Client: The target is a DUF6973 domain-containing protein from Enterobacterales, and its site is a mostly helical surface with hydrophobic and charged patches.

Target sequence: MALEEHYEDYKNLSKQITESEKVFFVNDPYSIPIIHSAAQEASNETKRLFGINGHNDLSDAFRHCYFAAMLSRNLGYYDALDYLNAHESSPNNPIREKRMDTQNNYIGADIGRTQKRNSELSAMCFQAAQGGKLALY

Starting 69-residue minibinder: MKLTIEEKLEKNSDRVYERIQEVADEKDGRDDDEDVRISPKSFAYFLVVATALLEEYGLDSPLGKQFFN

Predicted starting complex, target first:
């Protein structure tokens, strides 16, 4: 097996997958690259709009909203929530962060039901963030 | 000669990549300007995660059945 430095980074990231995420992926493996692509887009858009990819700040709330919106559009509302709940299920996830993230995931998943393109989903999540609608730490 | 899980995925990689792109297009439902092609990075991530899951759950899991049966 030929290993690249980039490949090893992905191996380390895969070890951080929650047990519930593994169950989700085993039963829907083609979602893996779709979800990864959405996560990269959410990170890029957050950095573009806020200048950072922060933790427990407004940019983090936006990133969760936009990520969840894309997943809801791409996977369907209920499958997206199943994945997002699996993603938040780590026993190491502090309760306050989990509550904040779960609320923003629900807000984003509702936005994604509009079936809009990425730019519109981003704008809707940004308006929610600026309007005080997203959960904050 | 017996192939490892990773070698089996690599041997089938073009078919698997095309199938992933088909599923992404079906789920995306948007015009060409908004279509999200699965990047090489996302495919590499998929290969790493799928390999790890096959090693953990086995070839008889839903994952193995989708790729090899």
């Amino acid at each position: 097996m030929a290993l690249e430095e980039h490949y090893e980074d992905y191996k380390n990231l895969s070890k951080q997958i929650t047990e519930s995420e593994k169950v989700f992926f085993v039963n829907d493996p083609y979602s893996i690259p779709i979800i990864h692509s959405a996560a990269q887009e959410a990170s890029n858009e957050t950095k573009r709009l806020f200048g950072i990819n922060g933790h427990n700040d407004l940019s983090d709330a936006f990133r969760h909203c936009y990520f969840a919106a894309m997943l809801s559009r791409n996977l369907g509302y209920y499958d997206a929530l199943d994945y997002l709940n699996a993603h938040e299920s780590s026993p190491n996830n502090p309760i306050r962060e989990k509550r904040m993230d779960t609320q923003n995931n629900y807000i984003g998943a509702d936005i994604g039901r509009t079936q809009k393109r990425n730019s519109e989903l981003s704008a809707m999540c940004f308006q929610a963030a600026q309007g005080g609608k997203l959960a904050l730490y | 000669m017996k192939l490892t899980i990773e070698e089996k995925l690599e041997k089938n990689s073009d078919r698997v990549y095309e199938r992933i792109q088909e599923v992404a297009d079906e789920k995306d439902g948007r015009d060409d300007d908004e279509d999200v092609r699965i990047s090489p990075k996302s495919f590499a991530y998929f290969l790493v995660v799928a390999t790890a899951l096959l090693e953990e759950y086995g070839l008889d899991s839903p994952l193995g059945k989708q790729f090899f049966n």

How do they meet?

Consultant: Binder helix 1 lies against target Tyr30, Pro33 and Ile34; helix 2 covers target Tyr10, Val26, Ile32 and His36; and helix 3 meets target Val26, Pro29 and Tyr30. Every structure and binding outcome here is computed, not measured. Each design is compared with the reference, the best so far.

Client: Which way does D28S move binding?

Consultant: Sharply upward, in the prediction. At this helix 1 position, both aspartate and serine only graze target Arg73 and Asn74. Nearby, however, binder Lys27 gains a salt bridge with target Asp28, binder Asp35 gains one with target Arg73, and binder Arg30 hydrogen-bonds to the target's Gln115 backbone. Removing a negative charge may free these neighbours to pair. This design becomes the reference.

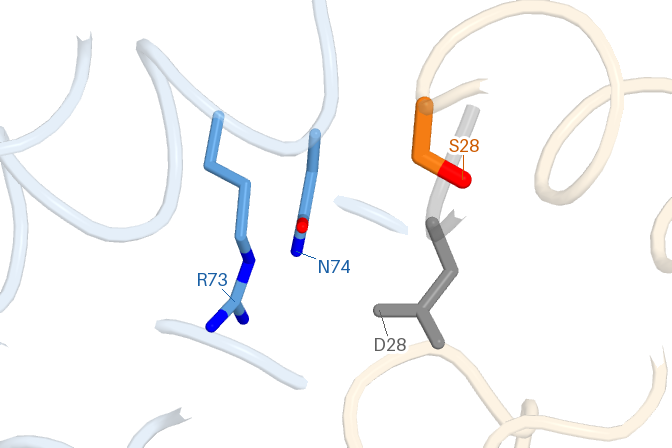
D28S beside target Arg73 and Asn74, with the old side chain gray, the new one orange and target residues blue. In every panel, a dashed line is a polar contact in that particular model; the text follows the consensus of the predictions, so the two can differ.

Client: Is binding stronger or weaker with K2W+S28T?

Consultant: Much weaker, as modelled. Binder position 2, in a loop, has no lasting target contact either way, while Thr28 settles against target Asn74. Threonine's branching may suit the helix poorly, but neither change is isolated.

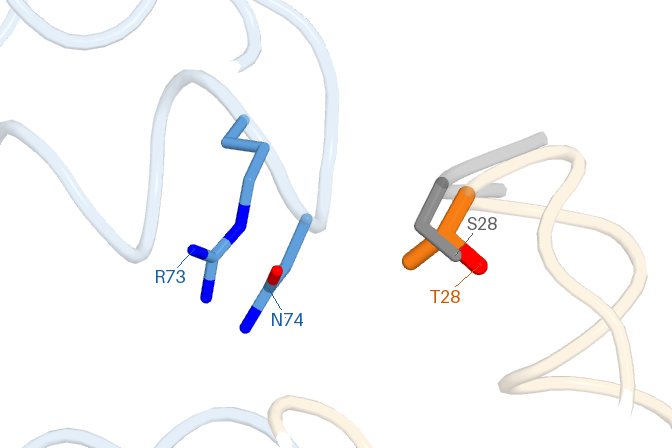
S28T beside target Arg73 and Asn74.

Client: Does F67Y diminish binding?

Consultant: No, predicted binding is about the same. In helix 3, binder Phe67 rests on target Pro29 and Tyr30, whereas tyrosine only brushes Tyr30. That ring packing seems dispensable. The reference stands.

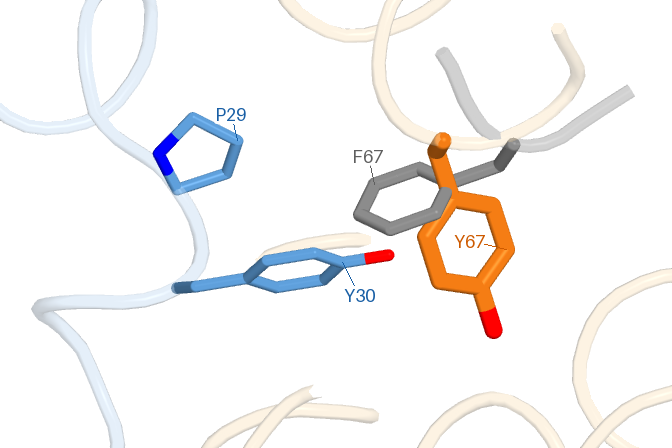
F67Y near target Pro29 and Tyr30.

Client: Would E6A+F67L make binding stronger?

Consultant: Yes, it is predicted to get much stronger. Alanine gives up helix 1's faint contact with target Tyr7, and leucine keeps target Tyr30 but leaves Pro29. Binder Leu63 gains a backbone hydrogen bond with target Val26, and binder Gln66 bonds to target Asn27 and Tyr30. The smaller leucine may let helix 3 seat better, though the credit belongs to the pair. Both join D28S in the reference.

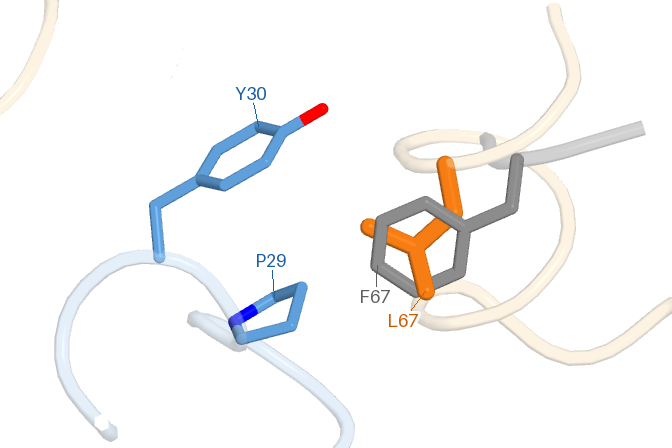
F67L near target Pro29 and Tyr30.

Client: What does L53E do to predicted affinity?

Consultant: It falls steeply. Binder Leu53, in helix 2, nestles against target Lys22, Phe25 and Val26; glutamate retains only Val26. The pose shifts, and binder Ser42 loses its hydrogen bond to target His36. Burying a charge in this greasy patch is probably costly.

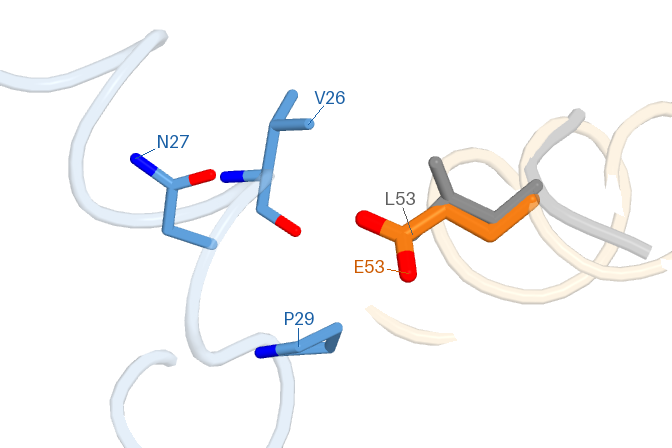
L53E near target Val26, Asn27 and Pro29, with the old binder laid onto the new pose.

Client: In which direction does K41E take binding?

Consultant: Neither, by the computation. This helix 2 lysine skims target Tyr10, His36 and Gln40, while glutamate hydrogen-bonds to Gln40. The bond may merely replace one with water. The reference keeps lysine.

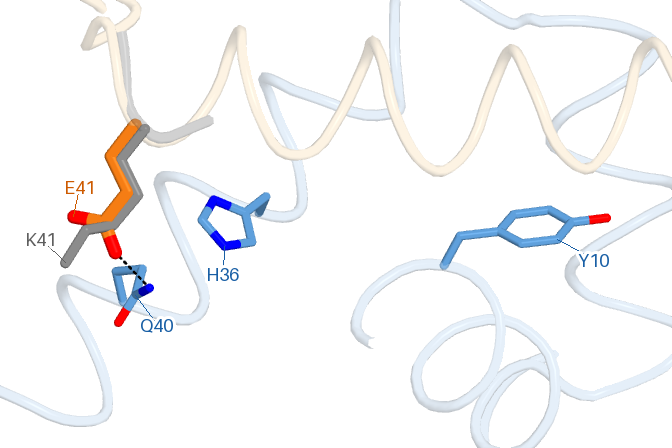
K41E with target Tyr10, His36 and Gln40.

Client: Stronger or weaker for K27T+D35T?

Consultant: Weaker, in the model. Binder Thr27 touches target Asn74, but lacks lysine's salt bridge with target Asp28. In the binder's loop, Thr35 loses aspartate's salt bridge to target Arg117 and hydrogen bonds to Asn118. Binder Asp31 picks up Arg117, apparently without making up the difference, and either change could be responsible.

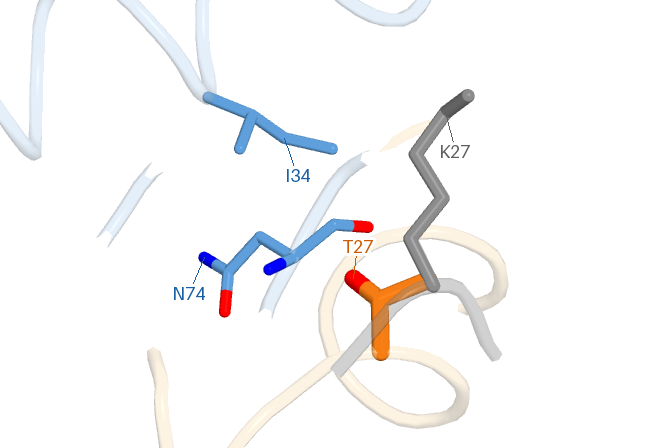
K27T near target Ile34 and Asn74, with the old binder laid onto the new pose.

Client: Is binding diminished with S61Y+L67F?

Consultant: Yes, the predicted loss is large. Binder Ser61, in a loop, grazes target Val26, while tyrosine finds no stable partner. Phe67 meets target Tyr30 as leucine does, but binder Pro62 and Leu63 let go of Val26, backbone hydrogen bond included. Added bulk at either position may unseat helix 3.

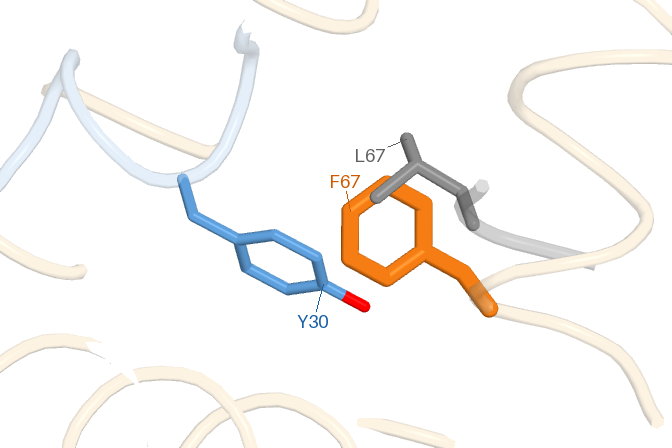
L67F beside target Tyr30.

Client: If the binder carried Y45F+V48G, would it bind more strongly?

Consultant: No, binding is expected to stay about the same. In helix 2, phenylalanine keeps tyrosine's contacts with target Tyr10, Ile32 and His36, suggesting the hydroxyl is optional. Glycine largely gives up valine's packing against target Tyr7, Tyr10 and Lys11. New contacts may compensate, including binder Thr51 on Tyr7 and a salt bridge from binder Glu55 to Lys11. Neither change is kept.

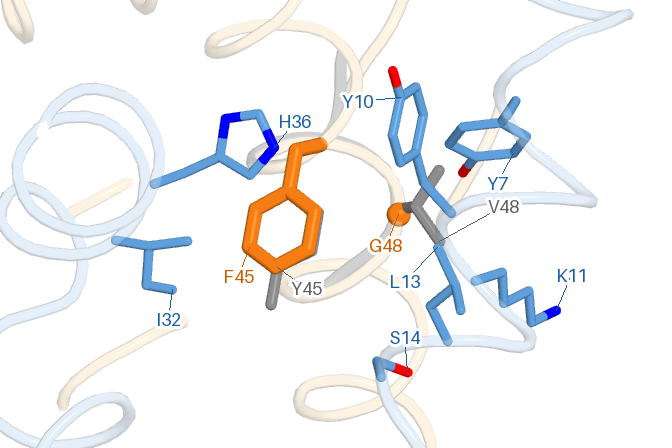
Y45F+V48G among target Tyr7, Tyr10, Lys11, Ile32 and His36.

Client: How does predicted affinity respond to P62S?

Consultant: It holds steady. Binder Pro62, in helix 3, leans on target Val26, whereas serine only brushes Val26 and Asn27. Proline seems inessential, though the reference retains it.

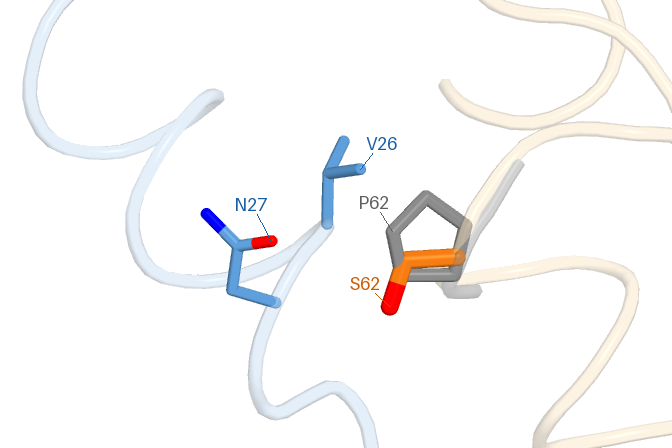
P62S beside target Val26 and Asn27.

Client: Which way does binding go with R30Y+Y45V?

Consultant: Downward; modelled binding deteriorates. In the binder's loop, Arg30 lies against target Arg73 and bonds to the Gln115 backbone, while tyrosine scarcely reaches target Gln115 and Lys116. Binder Val45 keeps target His36 but loses Tyr10 and Ile32, probably being too short to span them. Either loss could matter.

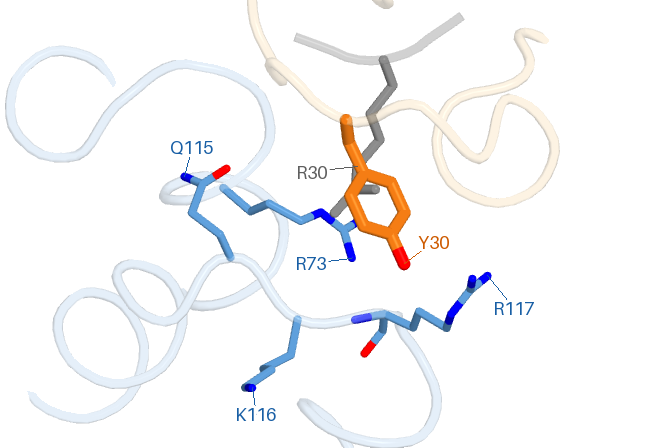
R30Y with target Arg73, Gln115, Lys116 and Arg117.

Client: Which word fits V23K, stronger or weaker?

Consultant: Weaker, by prediction. Valine and lysine both contact target Tyr30 from helix 1, so the contacts don't explain the drop.

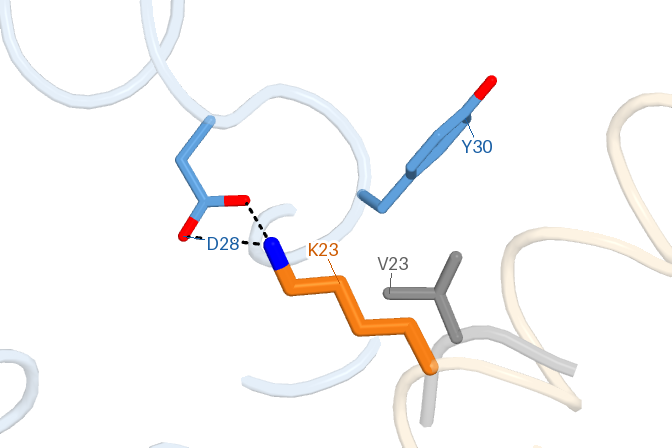
V23K near target Asp28 and Tyr30.

Client: Does S42D+L63F diminish binding?

Consultant: Yes, computed binding is diminished. In helix 2, Asp42 keeps serine's hydrogen bond to target His36 and adds bonds to target Ser37. Binder Phe63 still touches target Val26 and Pro29 but loses leucine's backbone bond, and binder Gln66 loses its bond to target Asn27. The cost may lie in crowding helix 3 or partly burying the aspartate.

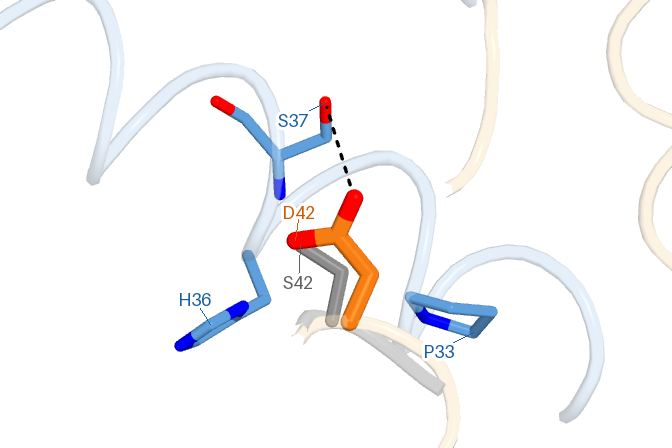
S42D with target Pro33, His36 and Ser37.

Client: Would binding strengthen with K27H+L63V?

Consultant: No, it is predicted to weaken instead. Binder His27 trades the salt bridge with target Asp28 for hydrogen bonds to target Leu75 and Gln115, while Val63 preserves leucine's contacts. The lost charge pair is a plausible cause, though valine's effect isn't separated.

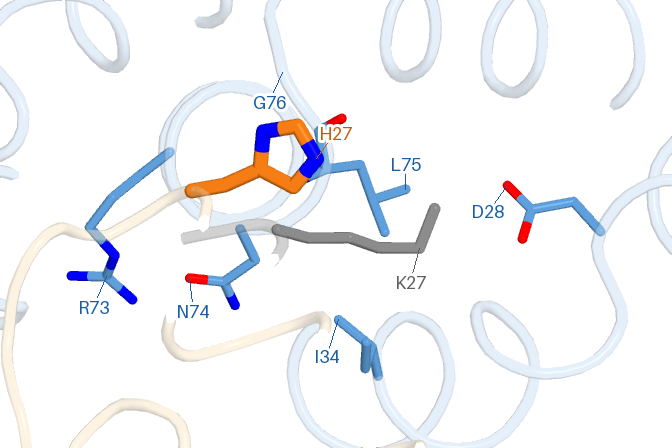
K27H among target Asp28, Asn74 and Leu75.

Client: Describe what V16D+L63M does to predicted affinity.

Consultant: It stays level. In helix 1, Asp16 hydrogen-bonds to target Tyr30, which valine hardly reaches, and flexible Met63 keeps leucine's contacts. Binder Val23 loses Tyr30 and binder Gln66 loses its hydrogen bonds, so gains and losses may cancel. The reference stands.

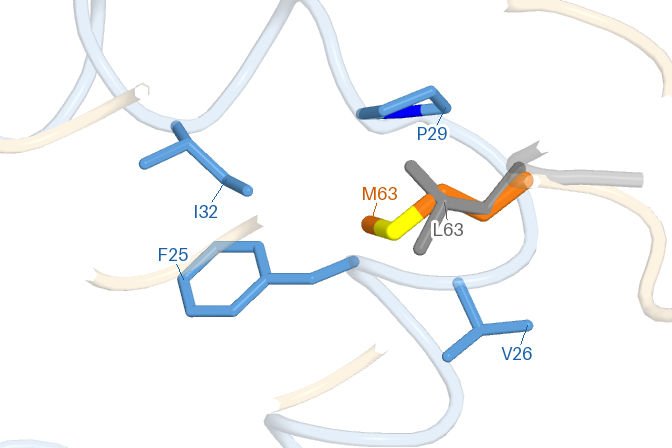
L63M with target Phe25, Val26, Pro29 and Ile32.

Client: And the direction for R30D?

Consultant: Downward, in the prediction. Aspartate might seem a better neighbour for target Arg73, yet it only grazes target Arg117. Arginine's packing and its bond to the target's Gln115 backbone disappear, as does binder Lys27's salt bridge. Reach and hydrogen bonding appear to outweigh the repulsion between arginines.

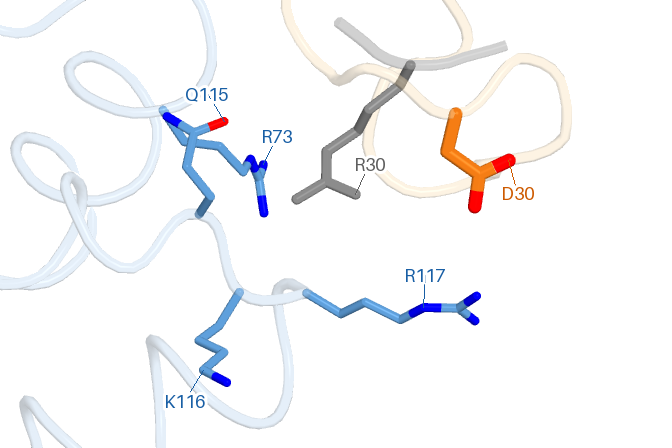
R30D with target Arg73, Gln115, Lys116 and Arg117.

Client: Which design is best overall?

Consultant: The one carrying E6A+D28S+F67L. It is predicted to bind far better than the start, with a confidently modelled interface.

Its sequence: MKLTIAEKLEKNSDRVYERIQEVADEKSGRDDDEDVRISPKSFAYFLVVATALLEEYGLDSPLGKQLFN

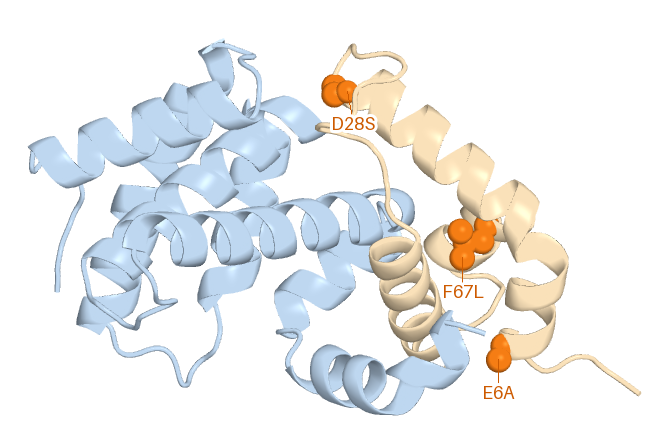
The whole final complex, with the target pale blue, the binder pale orange and the side chains of E6A+D28S+F67L as orange spheres.

Client: So what does this target want from a binder?

Consultant: The predictions favor a hydrophobic centre: binder Leu53 against target Phe25 and Val26, binder Val23 on target Tyr30, and probably an aromatic ring at binder position 45 spanning target Tyr10, Ile32 and His36. In helix 3, they favor leucine at 67 and a side chain at 63, such as leucine or methionine, that preserves the backbone bond to target Val26.

At the polar edge, they favor a small, neutral binder Ser28 and a long Arg30 reaching target Gln115, probably with binder Lys27 and Asp35 paired to target Asp28 and Arg117. Binder positions 41 and 62 look tolerant. The predictions argue against glutamate at 53, lysine at 23 and aspartate at 28 or 30, and, less certainly because those changes come in pairs, against adding bulky rings in or just before helix 3.